Biochemist: What surface does this antibody Fv cover on its target, a DNA mismatch repair protein from an unclassified member of the Caudoviricetes?

The target sequence, possibly a single domain, is: MDIRSKVFETVENAVNNDKRYNEYFIIVRGDGFYYVVGKDAITLRLILDLNSCKDMVSFASDKLDEILSKIIRNGFRVAIIPIK

The starting Fv, numbered sequentially along each chain, is: VH: QVQLTESGPGLVAPSQSLSITCTVSGFSLEGYQFHWVRQPPGKGLEWLVVIFILGFALYNSALKSRLSISKDNSKSQVFLKMNSLQTDDTAMYYCARGYDMGYWGQGTTLTVSS VL: DIELTQSPATLSVTPGDSVSLSCRASQSVLKYLHWYQQKSHESPRLLIKYVSTLASGIPSRFSGSGSGTDFTLSINSVETEDFGMYFCQQTFGYPITFGGGTKLEIK

Structure prediction before any mutation:
């Protein structure tokens, strides 16, 4: 099973069903990991000084507070949603 | 009152470099992302770059080797530098504020001609 | 790059007519699709964000619909101040891209 496809589908369903998510930086909660996809992933890679153009980032659960702080300091509102 | 005003050299010869400035007023520059967008005469809009609040930038890959964006919070200014100008860089250049690009300047014309 | 194709290129109407402008994306942009108006010699003006949310100060005769790859801007009962260019824009991916525009002109 393709985790990337599950994460993209989770984000798509959220954005399609609830207009509030349209303006949020979206983090998807999985088992032991968090995921970011699309333009938010590209933005996050820039924030984390990572040399990549990939449209997906993952990080371990114990890094959430650190990473979330950097996202918020860049002026984003954040939504954390469970993987479906 | 939110205001963005672009200024630049107007006319530049091919192969030279330029700097275009966006001066803002009515809000704090530090709180927002800024974009540069250009529009050749009679044509559509081309996105060039965004600078994020903490100074990171993401460039249109087609132009990345020739572009540099920076800002000076104390002067309330955002700068676009562009190298190796060619005649097809002739366009109106706009700065725009925010993720949604809800506020735009009036634009400044750049003509690249011999 | 995500291409946005607008149709028709030009739309000639009489004030009071209702119109629809089409924007089609080369791949899904979910709901990250926005509409701008640009009158002659002016900068673009944000009309609609996220497919269907009117920007501040925009009259209710403007509306948007669609999702994924196929989007529509509708103007109910066109007024004389509505003539000009209309561009769609996607912010799903980088680079941010705009459609080629639809010119709305008086018949």
């Amino acid at each position: 099973m393709d985790i990337r496809s599950k994460v993209f589908e989770t984000v798509e369903n959220a954005v399609n069903n609830d207009k509030r998510y349209n303006e949020y930086f979206i983090i998807v909660r999985g088992d032991g990991f968090y995921y970011v996809v699309g333009k938010d992933a590209i933005t996050l890679r820039l924030i984390l000084d990572l040399n990549s153009c990939k449209d997906m980032v993952s990080f371990a659960s114990d890094k959430l507070d650190e990473i979330l702080s950097k996202i918020i300091r860049n002026g984003f509102r954040v939504a954390i949603i469970p993987i479906k | 009152q939110v205001q963005l005003t672009e200024s630049g050299p107007g006319l530049v010869a091919p192969s030279q470099s330029l700097s275009i400035t966006c001066t803002v007023s009515g809000f704090s520059l530090e709180g927002y992302q800024f974009h540069w967008v250009r529009q050749p005469p009679g044509k559509g809009l081309e996105w060039l770059v965004v600078i994020f609040i903490l100074g990171f930038a993401l460039y249109n890959s087609a132009l990345k080797s020739r572009l540099s964006i920076s800002k000076d919070n104390s002067k309330s200014q955002v700068f676009l530098k562009m190298n190796s100008l060619q005649t097809d860089d002739t366009a109106m250049y706009y700065c725009a504020r925010g993720y949604d690009m809800g506020y735009w300047g009036q634009g400044t014309t750049l003509t690249v001609s011999s | 790059d995500i291409e946005l194709t607008q149709s028709p290129a030009t739309l000639s109407v009489t004030p009071g007519d209702s119109v629809s402008l089409s924007c089609r994306a080369s791949q899904s942009v979910l709901k990250y699709l926005h509409w701008y108006q640009q009158k002659s010699h002016e900068s673009p003006r944000l009309l609609i964000k996220y497919v269907s949310t009117l920007a501040s100060g925009i009259p209710s005769r403007f509306s948007g619909s669609g999702s994924g790859t196929d989007f529509t801007l509708s103007i109910n009962s066109v007024e004389t101040e509505d003539f000009g260019m209309y561009f769609c824009q996607q912010t799903f991916g980088y680079p941010i891209t705009f459609g080629g525009g639809t010119k709305l002109e008086i018949k």

Structural biologist: A mostly helical one. The heavy chain covers a hydrophobic patch around target I42, L46, I47 and F76 and reaches target R73 and N74. The light chain meets a more polar stretch from target E12 to E23, and both chains touch target K39. The structures and binding effects here may be plausible, but all are computed rather than measured.

Biochemist: True or false: heavy-chain L54->E + light-chain K31->N would boost affinity.

Structural biologist: True, predicted affinity goes up. Heavy-chain L54 rests against target R73 and N74. Glutamate keeps the backbone hydrogen bond to N74, adds another hydrogen bond there and forms a salt bridge with R73. Light-chain K31 simply touches target V15, whereas asparagine hydrogen-bonds to the V15 backbone and to target N16. Either mutation could supply the gain, and this mutant becomes the parent sequence.

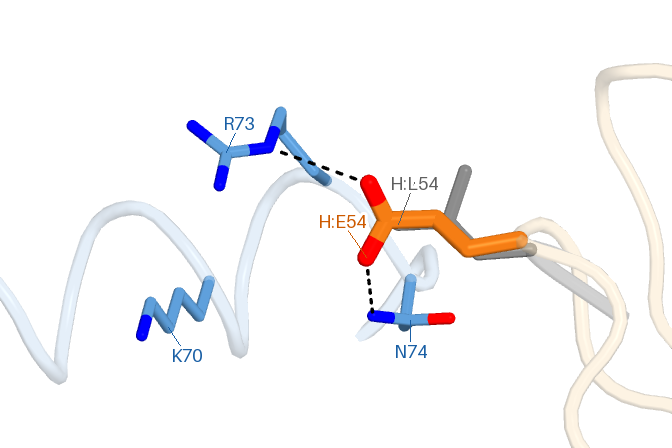
Heavy-chain L54->E near target K70, R73 and N74, with the old side chain gray, the new one orange and target residues blue. Each close-up shows one of several predicted models, with close polar atoms joined by dashes; the text goes by what most predictions agree on, which may be fewer bonds.

Biochemist: Does heavy-chain Y99->S + light-chain Y94->F make the antibody less effective at binding?

Structural biologist: No, more effective in the prediction, so both join the parent sequence. Heavy-chain Y99 hydrogen-bonds to target K39 and touches target F76, while serine makes no lasting contact. Light-chain position 94 sheds its hydroxyl but keeps a ring against target K39 and I42. These contacts don't explain the gain.

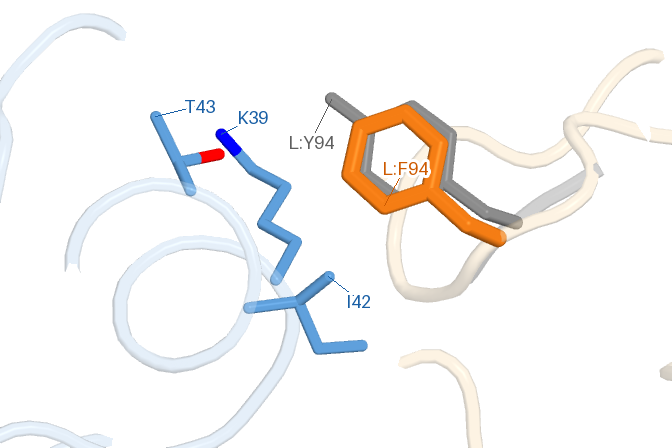
Light-chain Y94->F beside target K39, I42 and T43.

Biochemist: Weaker or stronger with light-chain Y32->F + Y50->S?

Structural biologist: Predicted to be far weaker. In the parent sequence, light-chain Y32 leans on target K39, while light-chain Y50 covers target N22 and E23 and hydrogen-bonds to the N22 backbone. The mutant cannot be placed reliably, so the costs of the missing hydroxyl and ring remain unclear.

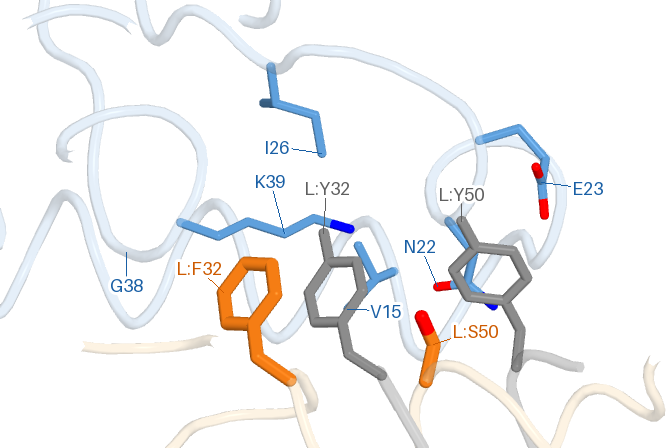
Light-chain Y32->F + Y50->S with target N22, E23 and K39.

Biochemist: Would heavy-chain A57->N + L58->H help or hurt?

Structural biologist: Hurt, by the prediction. Heavy-chain position 57 only grazes target L46 either way. Heavy-chain L58 touches target I42, and histidine reaches both I42 and L46. Its polar ring may suit those hydrophobic partners poorly, though the asparagine could also be responsible.

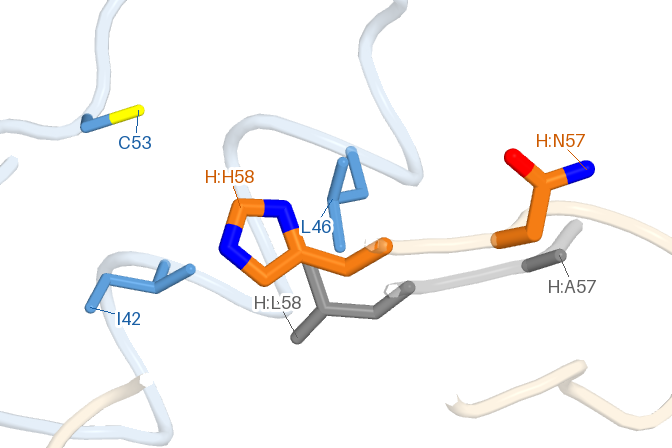
Heavy-chain A57->N + L58->H near target I42, L46 and C53.

Biochemist: Does heavy-chain I53->V + light-chain T91->S leave binding unchanged?

Structural biologist: No, modelled binding goes down. Heavy-chain position 53 still meets target N74, and light-chain position 91 still brushes target K39. However, heavy-chain F56 loses target I47 and heavy-chain L58 loses target I42, suggesting that small trims can unsettle the fit nearby.

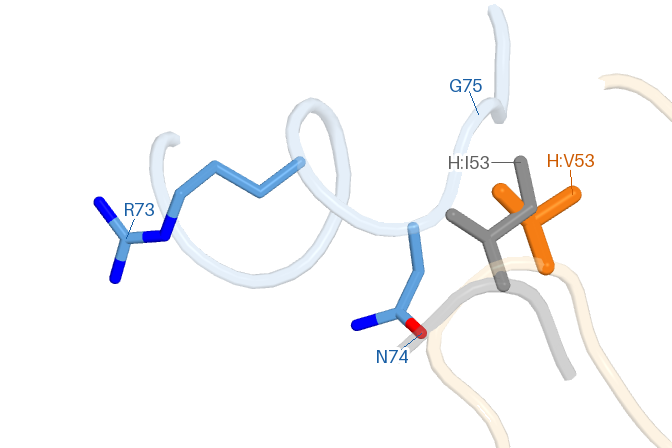
Heavy-chain I53->V beside target R73, N74 and G75.

Biochemist: True or false: light-chain L30->F + F94->N would raise affinity.

Structural biologist: False; computed affinity falls. Light-chain position 30 extends its reach from target E12 to V11 and V15 as well. Light-chain position 94 keeps target I42 but loses K39, and heavy-chain F52 and F56 leave target L46. Those losses may outweigh the added contact.

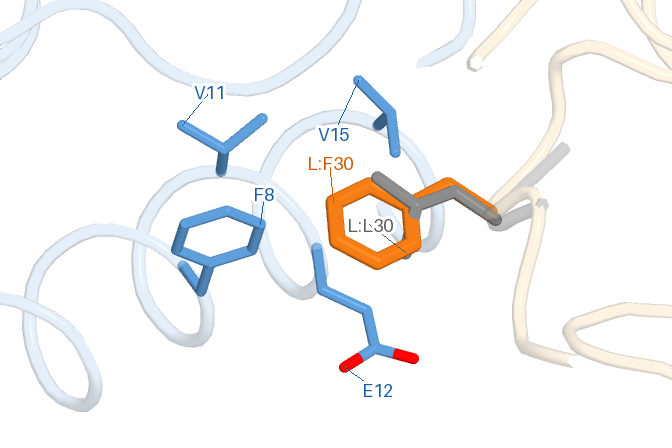
Light-chain L30->F among target F8, V11, E12 and V15.

Biochemist: Does light-chain L30->Q + N31->Q make binding less effective?

Structural biologist: Yes, much less, as modelled. Light-chain L30 normally lies against target E12, and light-chain N31 hydrogen-bonds to the target V15 backbone. Longer, flexible glutamines may not reproduce that fit, but there is no dependable structure of the mutant complex to check.

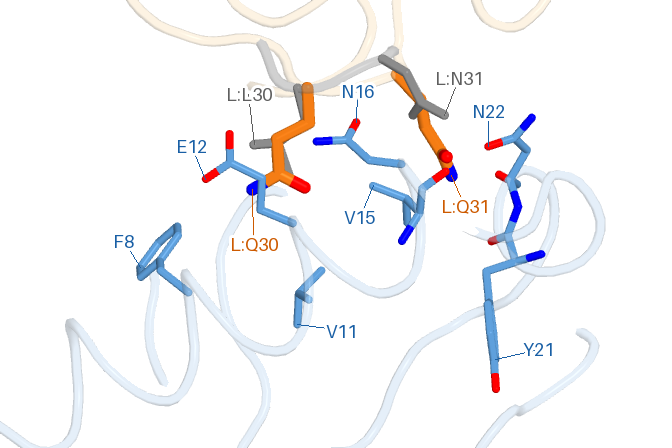
Light-chain L30->Q + N31->Q overlaid on the parent sequence's pose, near target E12, V15 and N16.

Biochemist: Weaker or stronger with heavy-chain F34->V?

Structural biologist: Weaker, in the prediction. Neither side chain holds a contact with the target. Elsewhere, heavy-chain F56 gains target N74, while light-chain K49 loses its salt bridge to target E23. I infer an indirect effect, perhaps because the ring supports the antibody's own structure.

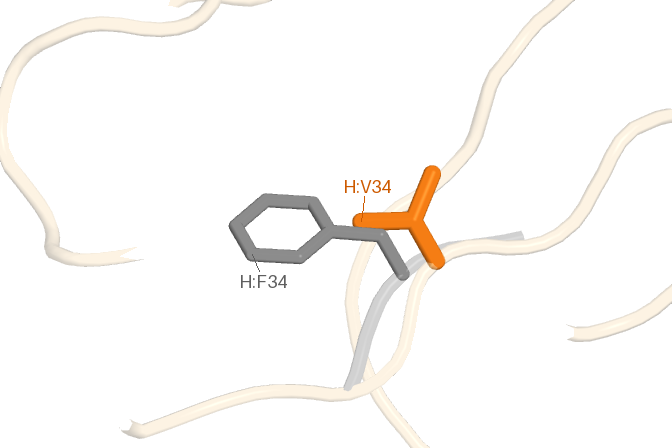
Heavy-chain F34->V, with no target residue near enough to draw.

Biochemist: Would light-chain L30->Y help or hurt?

Structural biologist: It is expected to hurt badly. Leucine sits against target E12, whereas the tyrosine mutant has no trustworthy placement. Since the mutants carrying phenylalanine or glutamine here also fare worse, the site may prefer a moderately sized aliphatic side chain.

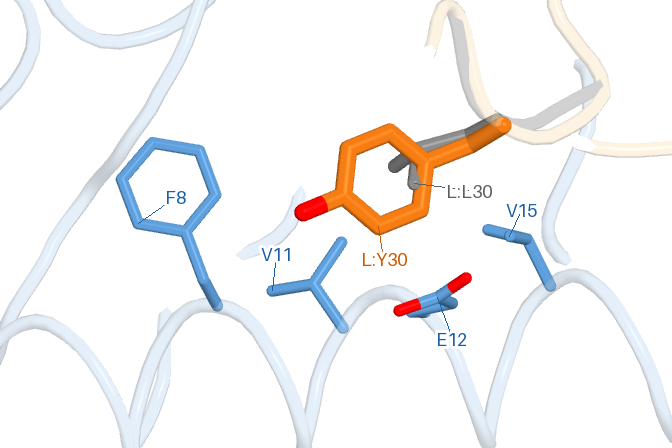
Light-chain L30->Y overlaid on the parent sequence's pose, near target F8, V11, E12 and V15.

Biochemist: Does heavy-chain A57->V + light-chain Y50->S leave binding unchanged?

Structural biologist: No, predicted binding drops. Heavy-chain position 57 remains at the fringe of target L46. Serine at light-chain position 50 still touches target N22, but lacks tyrosine's hydrogen bond to that backbone and its contact with target E23. That is a plausible cause, although the pairing prevents a firm assignment.

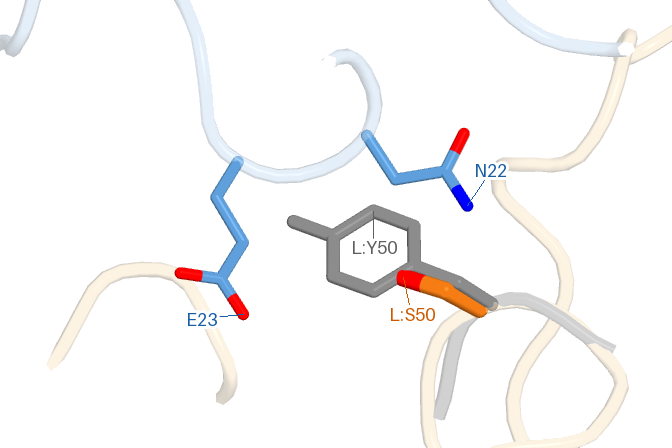
Light-chain Y50->S beside target N22 and E23.

Biochemist: True or false: light-chain T91->D would boost affinity.

Structural biologist: False; computed affinity stays about level, and the parent sequence keeps threonine. Where threonine skims target K39, aspartate presses against it and forms a salt bridge, and light-chain F92 gains target G38. The cost of stripping water from the charges may cancel their attraction.

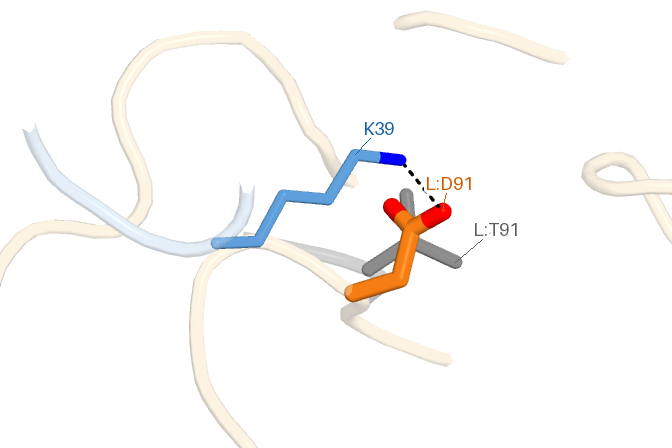
Light-chain T91->D beside target K39.

Biochemist: Does heavy-chain E54->L + A57->S render the antibody less effective?

Structural biologist: Yes, predicted binding is far poorer. Leucine still touches target R73 and N74, but glutamate's salt bridge and hydrogen bonds are gone. Heavy-chain position 57 grazes target L46 as before. This points to the value of glutamate's polar bonds, though serine may share the blame.

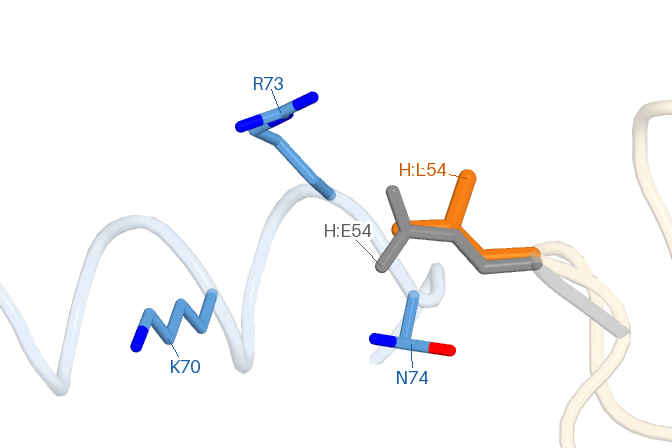
Heavy-chain E54->L near target K70, R73 and N74.

Biochemist: Weaker or stronger with light-chain F94->V?

Structural biologist: Weaker, as modelled. Both side chains contact target K39 and I42, and the mutant even brings heavy-chain F56 onto target N74 and light-chain F92 onto target G38. The contacts alone don't account for the loss, but a broad ring may cover this spot better than valine or asparagine does.

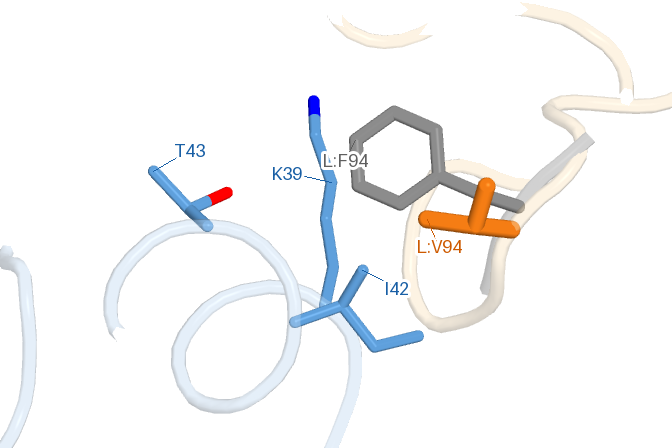
Light-chain F94->V beside target K39, I42 and T43.

Biochemist: Would light-chain N31->G + Y32->H help or hurt?

Structural biologist: Hurt greatly, according to the prediction. Light-chain N31 touches target V15 and hydrogen-bonds to its backbone, and light-chain Y32 rests on target K39. Both replacements merely brush target N22. Either loss could matter, and glycine may also loosen the loop.

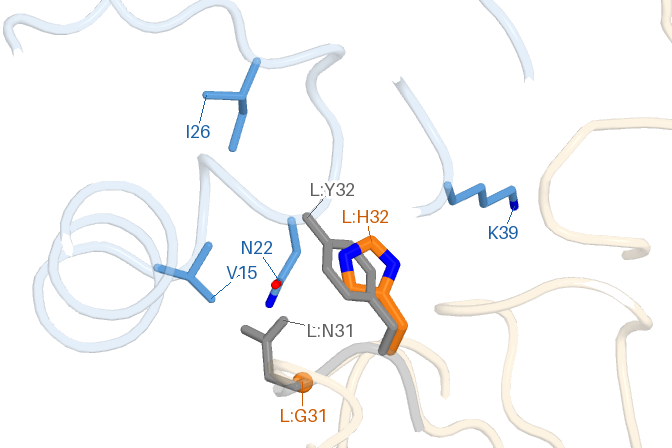
Light-chain N31->G + Y32->H near target V15, N22, I26 and K39.

Biochemist: Does light-chain I96->F leave binding unchanged?

Structural biologist: No, predicted binding rises sharply, and this becomes the parent sequence. Isoleucine has no lasting target contact, and phenylalanine only just reaches target K39. Around it, light-chain T91 gains a backbone hydrogen bond to target K39 as light-chain F92 loses one. Light-chain Y32 trades target K39 for N22, and heavy-chain L58 gains target L46. I infer that the larger ring seats the neighboring loops better.

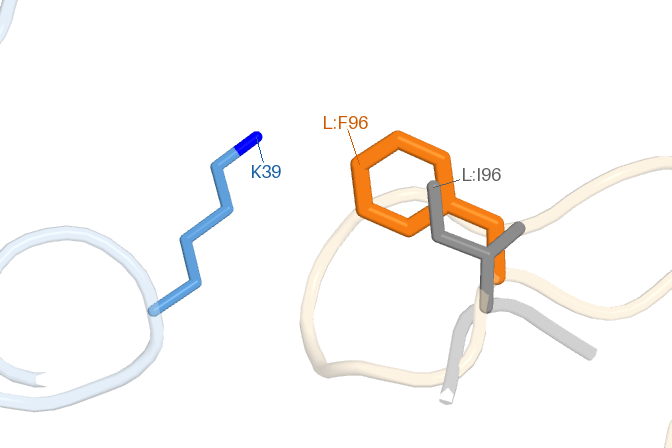
Light-chain I96->F near target K39.

Biochemist: True or false: heavy-chain I53->V + E54->R would raise affinity.

Structural biologist: False; modelled affinity falls steeply. Heavy-chain position 53 shifts from target N74 to G75. Arginine touches target R73 and N74 without glutamate's salt bridge or hydrogen bonds, and probably repels R73. Further away, heavy-chain D100 approaches the like-charged target E23, and the contacts just gained with light-chain I96->F disappear. The charge reversal is my main suspect, but valine may contribute.

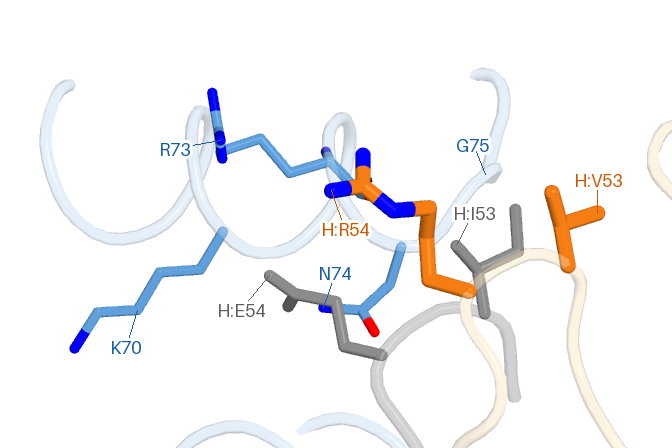
Heavy-chain I53->V + E54->R near target K70, R73, N74 and G75.

Biochemist: Does light-chain T91->V make binding less effective?

Structural biologist: Yes, far less in the prediction. The backbone hydrogen bond to target K39 survives, and light-chain F96 settles more closely against that lysine, so the contacts offer no clear cause. Valine resembles threonine in shape, which suggests that the lost hydroxyl matters.

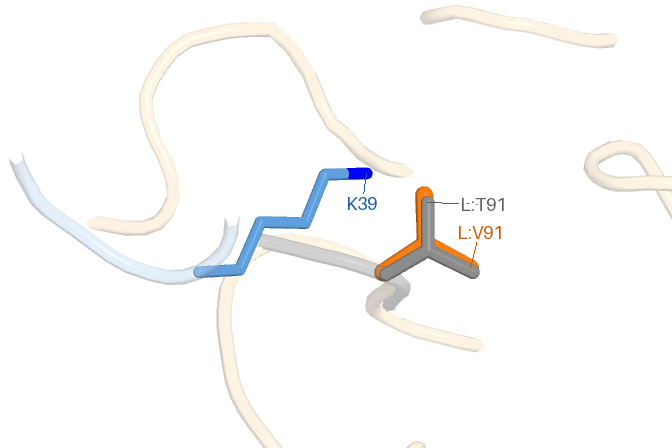
Light-chain T91->V beside target K39.

Biochemist: Weaker or stronger with light-chain Y32->I?

Structural biologist: Much weaker, as computed. Tyrosine lies against target V15 and N22, while isoleucine holds neither, and light-chain T91 loses its hydrogen bond to target K39. The tyrosine probably both covers the target and supports its neighbors.

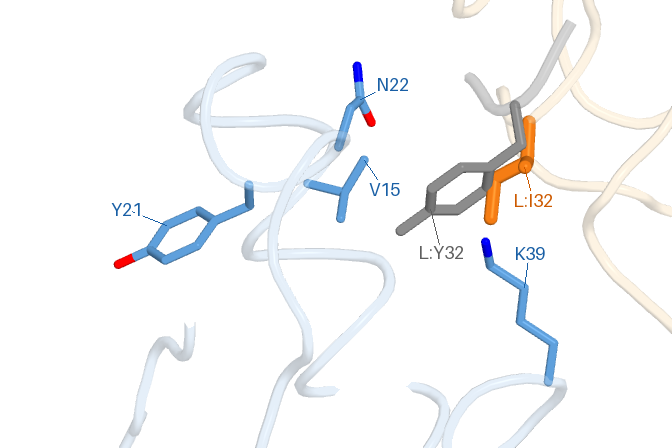
Light-chain Y32->I among target V15, Y21, N22 and K39.

Biochemist: Which sequence comes out best overall?

Structural biologist: The one carrying heavy-chain L54->E + Y99->S and light-chain K31->N + Y94->F + I96->F. It is predicted to bind far better than the starting Fv, with a confidently modelled interface.

Its sequence is: VH: QVQLTESGPGLVAPSQSLSITCTVSGFSLEGYQFHWVRQPPGKGLEWLVVIFIEGFALYNSALKSRLSISKDNSKSQVFLKMNSLQTDDTAMYYCARGSDMGYWGQGTTLTVSS VL: DIELTQSPATLSVTPGDSVSLSCRASQSVLNYLHWYQQKSHESPRLLIKYVSTLASGIPSRFSGSGSGTDFTLSINSVETEDFGMYFCQQTFGFPFTFGGGTKLEIK

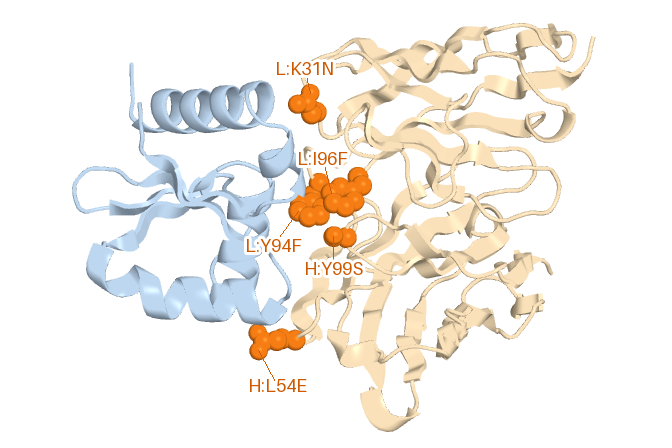
The whole final complex, with the target pale blue, the antibody pale orange and side chains that differ from the start as orange spheres.

Biochemist: So what does this target want from a binder?

Structural biologist: On the heavy chain, the predictions favor hydrophobic F52, F56 and L58 over the patch around target L46, I47 and F76. Beside them, heavy-chain I53 meets target N74, and acidic heavy-chain E54 pairs with target R73 and N74.

On the light chain, they favor aliphatic L30 against target E12 and V15, and short, polar N31 at the target V15 backbone. Light-chain tyrosines 32 and 50 flank target N22, and light-chain S52 hydrogen-bonds to target K19. Around target K39 and I42, the preference is for aromatic light-chain F94 and F96, with threonine, or about equally aspartate in the earlier parent sequence, at light-chain position 91.

The predictions argue against a positive charge facing target R73, tyrosine at light-chain position 30, valine at light-chain position 91, and shrinking the light chain's interface rings. They also favor keeping bulk at heavy-chain F34 and light-chain F96, which matter despite having little or no direct contact with the target.